The target is PTS sugar transporter subunit IIB from Oscillospiraceae.

Target sequence: MDITSKKFNILACCAAGNGCCQLVSLKVKRVFTKLGLKCNVEANTVSVGKAIGQKYDVVYCSVSLEPQFADAKRKGAHVIPLKNIMSEAEIEEKTRAYLDELSKA

Starting nanobody, numbered sequentially along the chain: QVKLEESGGGLVQAGRSLRLSCAASEHLDSLASMGWFRQAPGKERESVAVILLIIDIKSYADSVKGRFTISRDNAKKTLYLQMNSLKPEDTAVYYCAAESYANLDYRSWGQGTQVTVSS

Folding the sequences together gives this model.
């Protein structure tokens, strides 16, 4: 897939009632920008994300929330689970791996 | 604003090779991406090859895959396009382009270099 001209639509999901989605979305935006990619990052709850995650190019969530995305994954959602959702280094590492696989497909 | 200057174009016979160069006015570390585009007379400009400079991911138009190779030399601040097995349909003005971290929504362009492939 040619990812070099793509604008990525991204969802950052956190637990309901948790304000950290905004911080995660900013970190994801920073990572994509650093890697030279265009994106739009939306923050939302796990309840919303498990229902509509397949409409995005990729969904970021914590590893503890990943099982809730089982139905979204069956519908085609690509989910990147994070051990530490505040770690920009982890976000970058896993984003690089995702992009490398995507560019080969 | 990065300034880009292409060189290496010319007239060649089909089946032969050319290498295009693009000299940048800045270190490539300030650039997020670089690429080669081409425009034939009466046609729209099309992407030929693009490289994301930090992660070294490359993309090619289907029409050039396996024949063209994009590469760079950071020390020389230069982007290359190796064009092998040239065909008459590769005839176009070739442009170097770059996107700087200073403004990722703006693409800087070179003046272009003519490549003409005769049968």
């Amino acid at each position: 897939m040619d990812i070099t001209s793509k604008k990525f639509n991204i969802l950052a999901c956190c637990a309901a009632g948790n304000g950290c989605c905004q911080l995660v979305s900013l970190k994801v935006k920073r990572v994509f920008t650093k890697l030279g990619l265009k994106c739009n990052v939306e923050a939302n709850t796990v309840s919303v994300g498990k229902a509509i995650g397949q409409k995005y190019d990729v969904v970021y969530c914590s590893v503890s929330l990943e099982p809730q995305f089982a139905d979204a994954k069956r519908k085609g959602a690509h989910v990147i689970p994070l051990k530490n959702i505040m770690s920009e280094a982890e976000i970058e590492e896993k984003t690089r791996a995702y992009l490398d696989e995507l560019s080969k497909a | 604003q990065v300034k880009l200057e292409e060189s290496g174009g010319g007239l060649v016979q089909a089946g032969r090779s050319l290498r295009l160069s693009c000299a940048a006015s800045e270190h490539l570390d300030s650039l997020a991406s670089m690429g080669w585009f081409r425009q034939a007379p009466g046609k729209e400009r099309e992407s030929v090859a693009v490289i994301l400079l930090i992660i070294d991911i490359k993309s090619y138009a289907d029409s050039v895959k396996g024949r063209f190779t994009i590469s760079r030399d950071n020390a020389k601040k230069t982007l290359y396009l190796q064009m092998n097995s040239l065909k008459p349909e590769d005839t176009a003005v070739y442009y170097c382009a770059a996107e700087s971290y200073a403004n990722l929504d703006y693409r800087s362009w070179g003046q272009g270099t003519q490549v003409t492939v005769s049968s």

All structures and binding outcomes here are in silico predictions, not measurements.

## Trial 1: positions 57 and 104

With p.Ile57Leu and p.Leu104Asp, the nanobody is less likely to bind, by the model, than the template (the best design so far, here the starting one). Ile57 in CDR2 lies against target Ile3, Leu99 and Ser103, and Leu104 in CDR3 against target Thr33. The variant cannot be placed reliably, so its contacts are unknown.

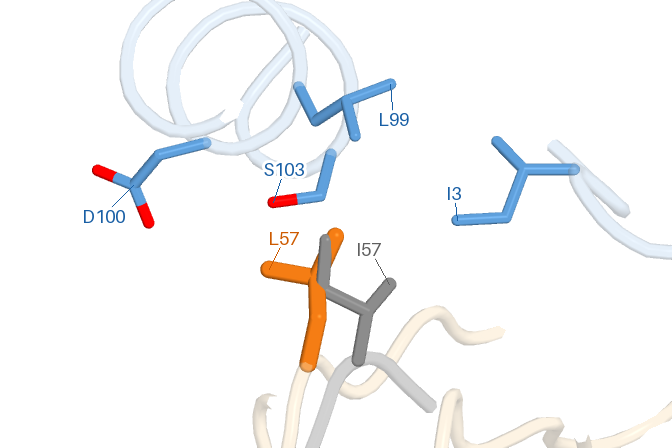
Change p.Ile57Leu near target Ile3, Leu99 and Ser103, with the old side chain gray, the new one orange and target residues blue. Here and below, any dashes link polar atoms that lie close in one sampled model; the discussion ignores those that don't recur across predictions.

## Trial 2: positions 54, 59 and 101

Together, p.Ile54Thr, p.Ser59Lys and p.Tyr101Asp are computed to be strongly unfavorable. Template Ile54 and Tyr101 meet target Lys34, while Ser59 hydrogen-bonds to target Asp2 and Thr4. No dependable complex emerges; lost nonpolar surface or the length of lysine could be responsible.

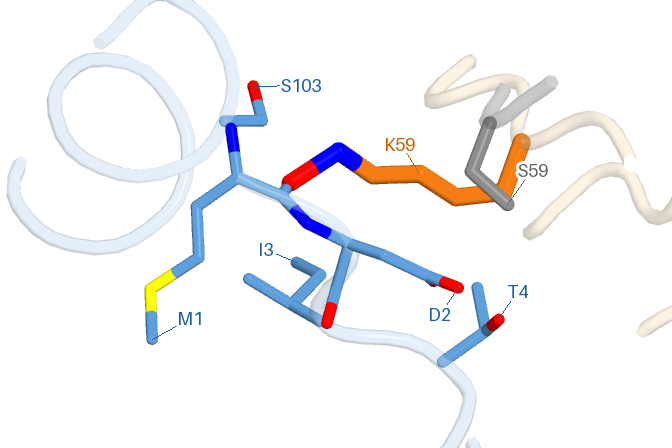
Change p.Ser59Lys beside target Asp2, Ile3 and Thr4.

## Trial 3: positions 55, 59 and 104

The model finds a variant carrying p.Ile55Asp, p.Ser59Val and p.Leu104Ser much less likely to bind, and leaves its placement uncertain. Aspartate may suit Ile55's site against target Leu35 and Arg96 poorly, despite the arginine's charge. Valine also lacks Ser59's hydroxyl, and serine offers target Thr33 less surface.

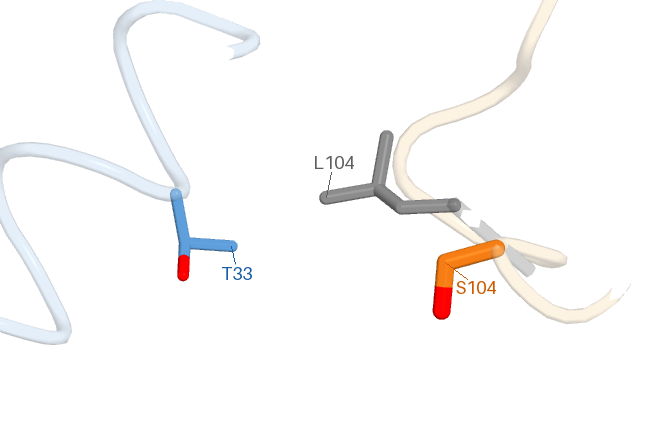
Change p.Leu104Ser near target Thr33, overlaid on the template's pose.

## Trial 4: positions 52 and 104

The pair p.Leu52Tyr and p.Leu104His is computed to be highly unfavorable. The template's leucines touch target Thr4 and Leu37 (Leu52) and Thr33 (Leu104). Rigid rings may fit these sites badly, although no reliable structure confirms it.

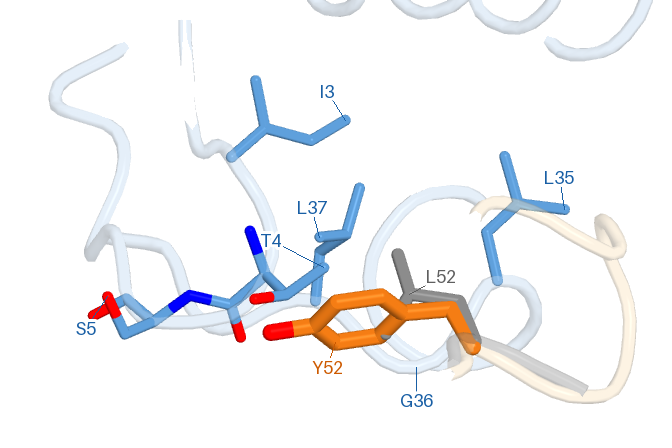
Change p.Leu52Tyr near target Thr4 and Leu37, overlaid on the template's pose.

## Trial 5: positions 32 and 59

Introducing p.Ala32Asp and p.Ser59Glu makes binding far less likely, by the model. Ala32 in CDR1 only grazes target Gly36. The new arrangement is unresolved, but glutamate would bring a negative charge toward target Asp2, where Ser59 makes a hydrogen bond.

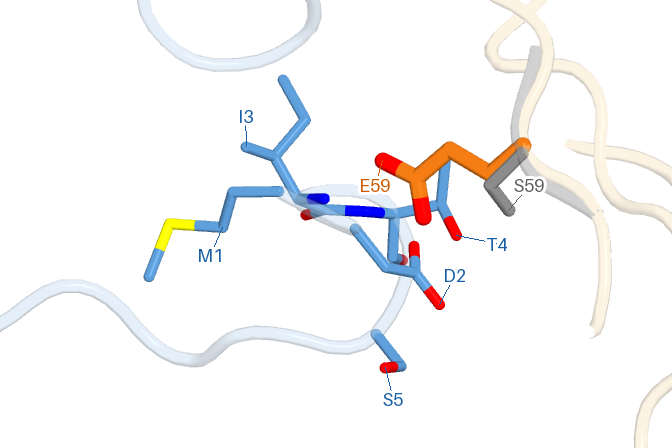
Change p.Ser59Glu near target Asp2 and Thr4, overlaid on the template's pose.

## Trial 6: positions 54 and 59

Combining p.Ile54Thr with p.Ser59Glu is computed to be very unfavorable, with no settled binding mode. Threonine offers target Lys34 less hydrocarbon, and glutamate may repel target Asp2. Both charges have now fared poorly at binder position 59, though always alongside other changes.

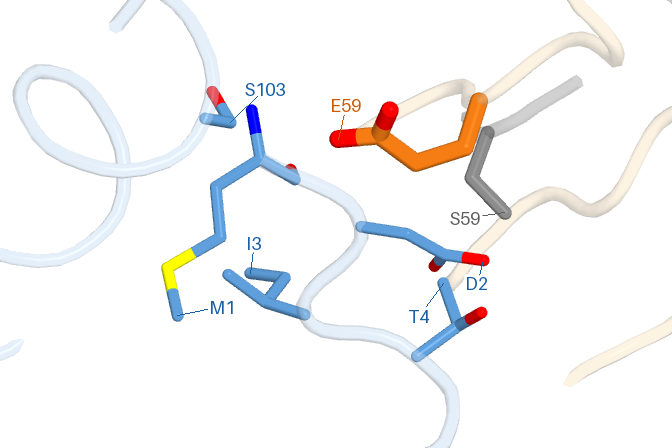
Change p.Ser59Glu beside target Asp2, Ile3 and Thr4.

## Trial 7: positions 32 and 59

After p.Ala32Thr and p.Ser59Thr, the design is less likely to bind, by the model. Threonine keeps a hydroxyl for target Asp2 and Thr4, yet the docking is uncertain. Branching may be awkward there or beside target Gly36. The starting design remains the template.

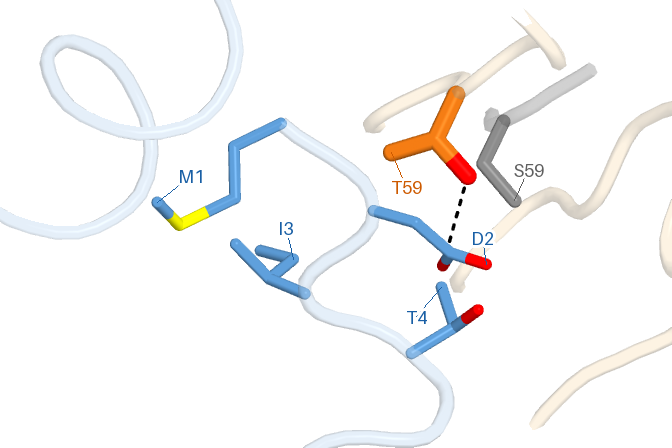
Change p.Ser59Thr beside target Asp2 and Thr4.

## Trial 8: positions 57 and 99

The changes p.Ile57Leu and p.Glu99Trp are computed to be favorable, and both enter the template. Leu57 keeps target Leu99 and exchanges Ile3 and Ser103 for Asp100. In CDR3, Trp99 gives up glutamate's salt bridge to target Lys38 and rests against Thr4.

The nanobody shifts: its Ser47, Leu52 and Ile54 gain target Asp2, Ile3 and Leu35, respectively, while Leu52 leaves Thr4 and Ser59 leaves Asp2. Added nonpolar contact may outweigh the lost polar bonds. Since p.Ile57Leu also appears in trial 1, its accompanying change evidently matters.

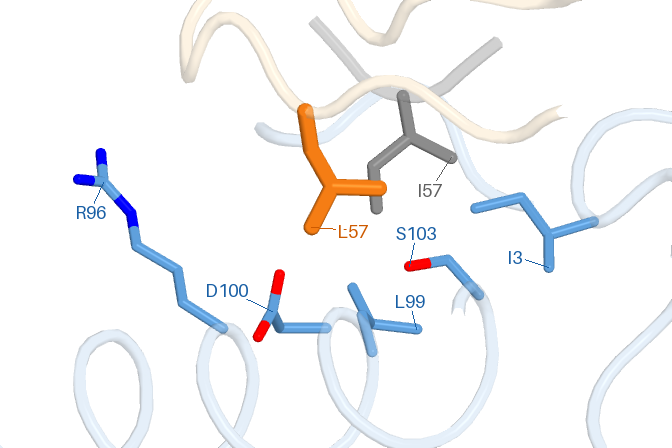
Change p.Ile57Leu near target Ile3, Leu99 and Asp100.

## Trial 9: positions 33, 57 and 59

A design with p.Ser33Ala, p.Leu57Ala and p.Ser59Ala is much less likely to bind, by the model, and has no trustworthy pose. Alanines would remove Ser33's marginal contact with target Thr4, Leu57's reach to target Leu99 and Asp100, and Ser59's hydrogen bond to the target Met1 backbone.

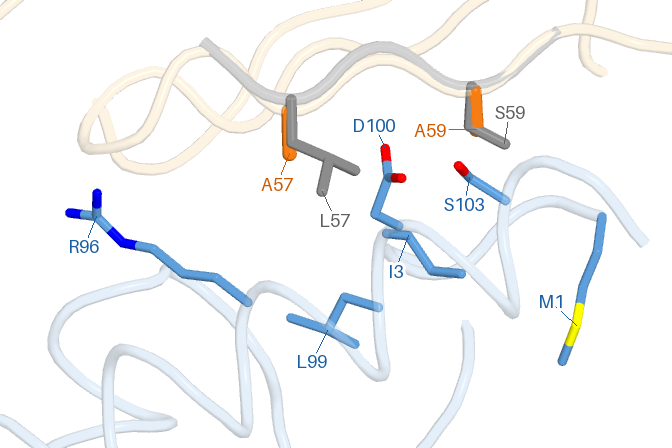
Changes p.Leu57Ala and p.Ser59Ala near target Met1, Leu99 and Asp100, overlaid on the template's pose.

## Trial 10: positions 57 and 104

Pairing p.Leu57Ile with p.Leu104Ala is computed to be strongly unfavorable. Template Leu57 meets target Leu99 and Asp100, and Leu104 now lies along target Gly36 and Lys38. Alanine may be too short to replace it, but without a credible complex the isoleucine cannot be cleared.

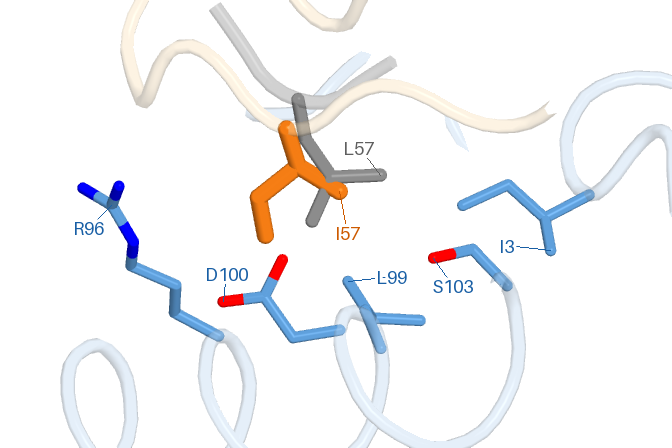
Change p.Leu57Ile near target Leu99 and Asp100.

## Trial 11: positions 104 and 105

With p.Leu104Val and p.Asp105Tyr, binding becomes far less likely, by the model, and the orientation is undetermined. Valine has less reach toward target Gly36 and Lys38. Asp105 only brushes that lysine, but its charge may still be useful.

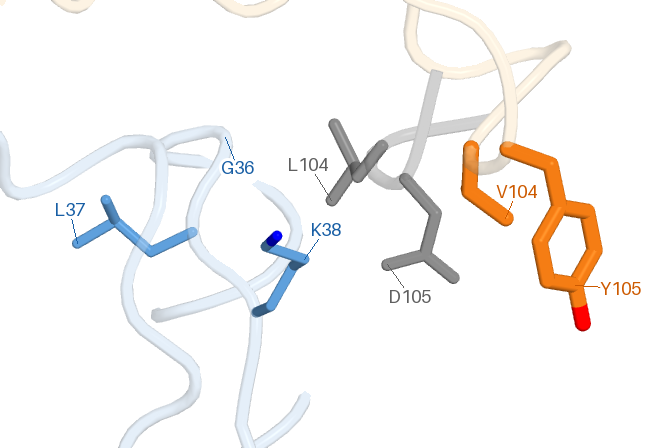
Changes p.Leu104Val and p.Asp105Tyr near target Gly36 and Lys38, overlaid on the template's pose.

## Trial 12: positions 56, 99 and 104

The model finds the nanobody with p.Asp56Gly, p.Trp99Arg and p.Leu104Asp more likely to bind, and all three are carried forward. Asp104 forms a salt bridge with target Lys7 and, through its backbone, a hydrogen bond with Lys38. Position 99 leaves target Thr4, the arginine hydrogen-bonding to the Gly36 backbone and lying along Lys38 despite their like charges. Position 56 has no stable contact before or after.

As the pose moves, binder Leu52, Leu57 and Ser59 engage target Thr4, Ile3 and Asp2, respectively, while Ser47 loses Asp2, Leu52 loses Ile3 and Ile54 loses Lys34. The new polar bonds plausibly drive the gain. Trial 1 also includes Asp104, so its value seems to depend on its surroundings.

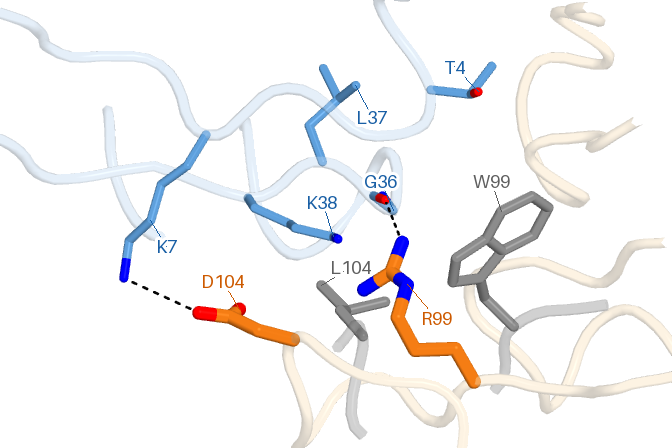
Changes p.Leu104Asp and p.Trp99Arg near target Lys7, Gly36 and Lys38.

## Trial 13: positions 99 and 101

Jointly, p.Arg99His and p.Tyr101Leu are computed to be very unfavorable. Both template residues contact target Gly36. Histidine may fall short of arginine's backbone hydrogen bond, and leucine lacks tyrosine's flat face, though the variant's geometry is too uncertain to tell.

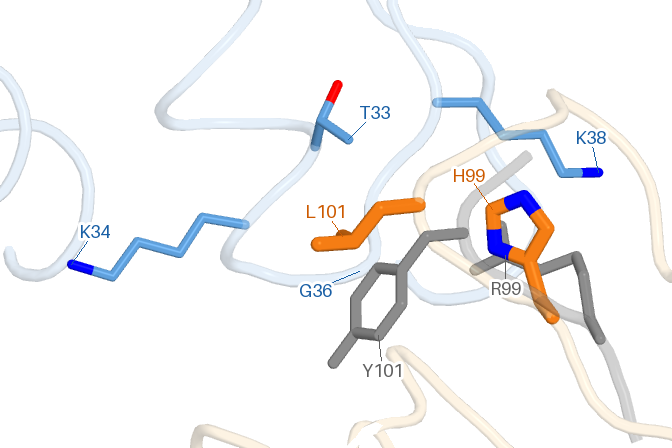
Changes p.Tyr101Leu and p.Arg99His near target Gly36 and Lys38.

## Trial 14: positions 102 and 104

A variant bearing p.Ala102Asp and p.Asp104Leu is less likely to bind, by the model. Asp102 just reaches target Lys38, where alanine has no lasting contact. Leu104 spreads over target Ser5, Lys6, Lys7 and Lys38 but loses aspartate's salt bridge and backbone hydrogen bond. The shifted pose gains some packing elsewhere and costs binder Ser59 its hydrogen bonds to target Asp2 and Thr4. Broader contact apparently fails to replace these polar bonds.

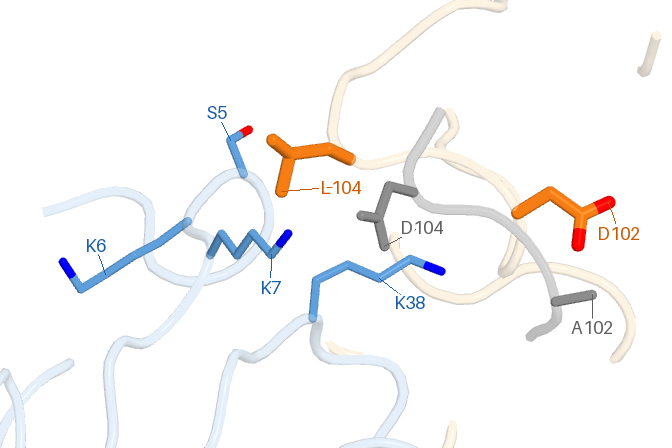
Changes p.Asp104Leu and p.Ala102Asp near target Ser5, Lys6, Lys7 and Lys38.

## Trial 15: positions 99, 101 and 104

The set p.Arg99Leu, p.Tyr101Gln and p.Asp104Glu is computed to be highly unfavorable, with no reliable placement. Leucine cannot make arginine's side-chain hydrogen bond, and glutamine removes the ring beside target Gly36. Glutamate keeps the charge that pairs with target Lys7, so that charge alone appears insufficient.

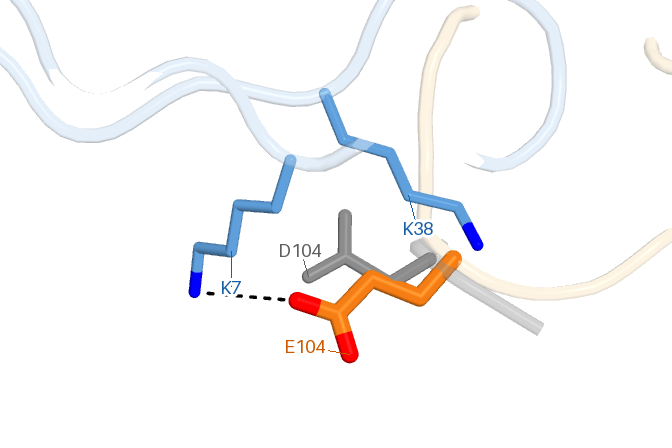
Change p.Asp104Glu beside target Lys7 and Lys38.

## Trial 16: positions 102 and 103

Adding p.Ala102Asp and p.Asn103Asp makes the design more likely to bind, by the model, and both join the template. Neither old residue holds a consistent contact. Asp102 now forms a salt bridge with target Lys29 and touches Thr33, while Asp103 skims target Lys38; binder Leu52 loses target Leu37. Extra negative charge probably suits this lysine-rich surface. Unlike in trial 14, Asp102 has Asp103 and Asp104 beside it, which may help position the loop.

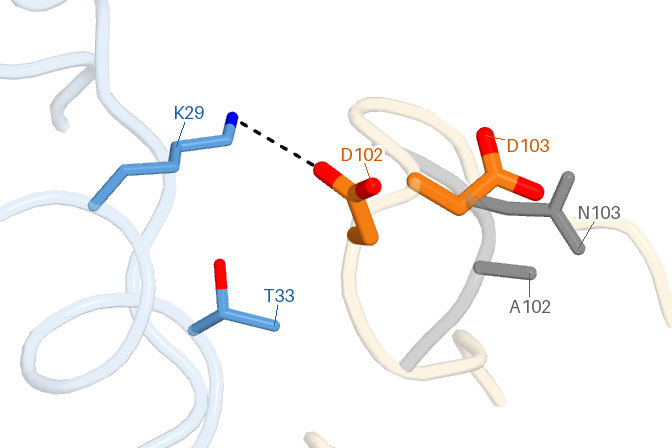
Changes p.Ala102Asp and p.Asn103Asp with target Lys29 and Thr33.

## Trial 17: positions 32 and 104

With p.Ala32Ile and p.Asp104Gly, the model finds binding much less likely and settles on no clear complex. Template Ala32 now sits against target Gly36, where isoleucine may be too bulky. Glycine removes the carboxylate paired with target Lys7 and could loosen the backbone bonded to Lys38.

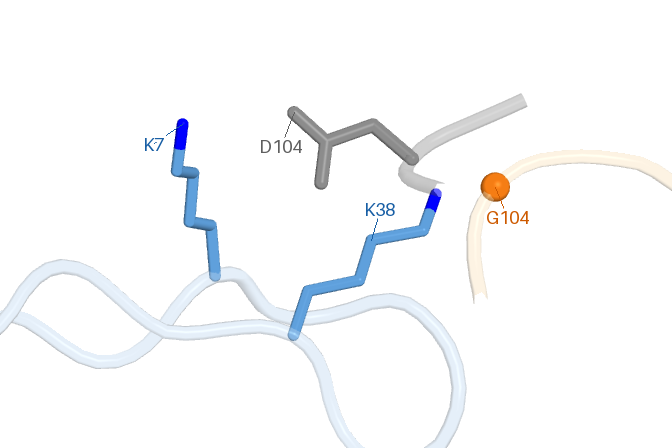
Change p.Asp104Gly beside target Lys7 and Lys38.

## Trial 18: positions 55 and 57

The substitutions p.Ile55Leu and p.Leu57Val are computed to be favorable and define the new template. Leu55 keeps isoleucine's contact with target Leu35 and adds Leu37. Val57 retains target Ile3 but releases Thr4 and Ser103, and binder Leu52 also reaches Ile3. A better fit among hydrophobic side chains is the likely explanation.

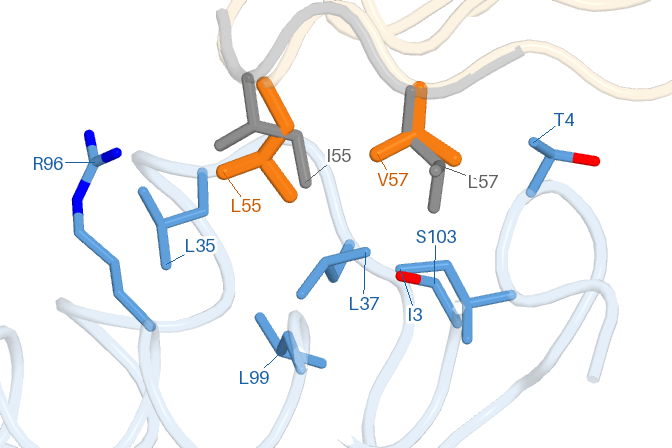
Changes p.Ile55Leu and p.Leu57Val near target Ile3, Leu35 and Leu37.

## Trial 19: positions 99 and 101

Combined, p.Arg99Tyr and p.Tyr101Gln leave the nanobody less likely to bind, by the model. Tyr99 stays against target Lys38 without the like charge but loses the hydrogen bond to Gly36. Gln101 keeps only Lys34 of tyrosine's target contacts, dropping Thr33 and Gly36. The salt bridge to target Lys29 passes from binder Asp102 to Asp104, and binder Ala32 and Leu55 lose target Gly36 and Leu37. New contacts by binder Leu52 and Ile54 seem not to compensate.

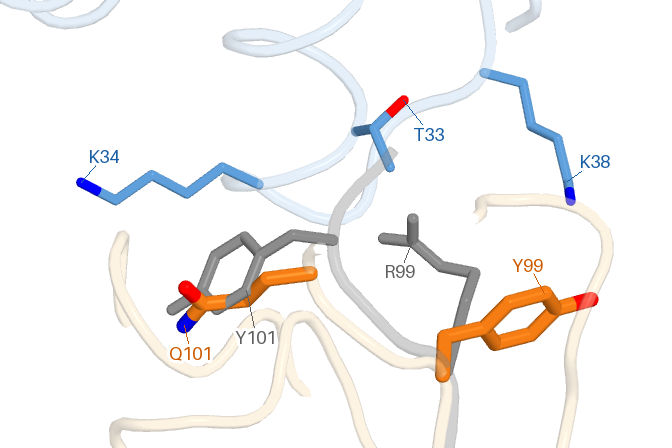
Changes p.Tyr101Gln and p.Arg99Tyr near target Thr33, Lys34 and Lys38, with the old binder overlaid on the new pose.

## What the predictions favor

The best design is that of trial 18. It has a confidently modelled interface and is far more likely to bind, by the model, than the starting nanobody. It carries p.Ile55Leu, p.Asp56Gly, p.Ile57Val, p.Glu99Arg, p.Ala102Asp, p.Asn103Asp and p.Leu104Asp.

Final sequence: QVKLEESGGGLVQAGRSLRLSCAASEHLDSLASMGWFRQAPGKERESVAVILLILGVKSYADSVKGRFTISRDNAKKTLYLQMNSLKPEDTAVYYCAARSYDDDDYRSWGQGTQVTVSS

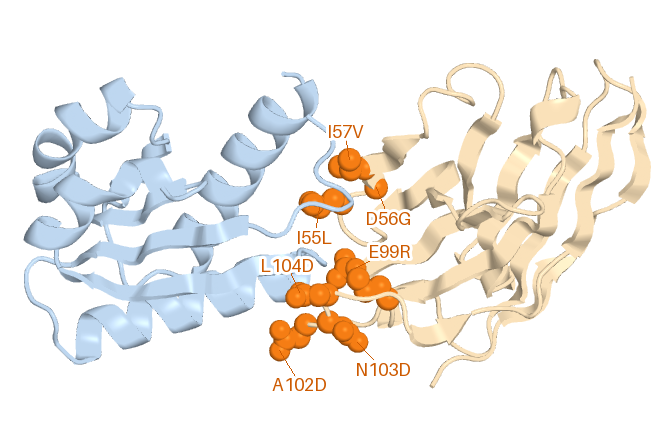
The whole final complex, with the target pale blue, the binder pale orange and side chains that differ from the start as orange spheres.

In CDR2, the predictions favor aliphatic side chains: Val50, Leu52 and Val57 cover target Ile3 and Thr4, while Ile54 and Leu55 meet target Leu35, with Leu55 also reaching Leu37. Binder Ser59 supplies a small hydrogen-bonding group for target Thr4.

In CDR3, they favor aspartates at 102 and 104, paired with target Lys29 and Lys7, an arginine at 99 bonded to the target Gly36 backbone, and an aromatic ring at 101 across target Thr33, Lys34 and Gly36. The small CDR1 residue Ala32 also fits against Gly36.

They discourage replacing binder Ser59 or Tyr101, enlarging Ala32 or Leu52, making positions 54 and 55 polar, and giving up Arg99 or Asp104 once both are in place. Every trial combines changes, so these preferences are inferences about residues acting together.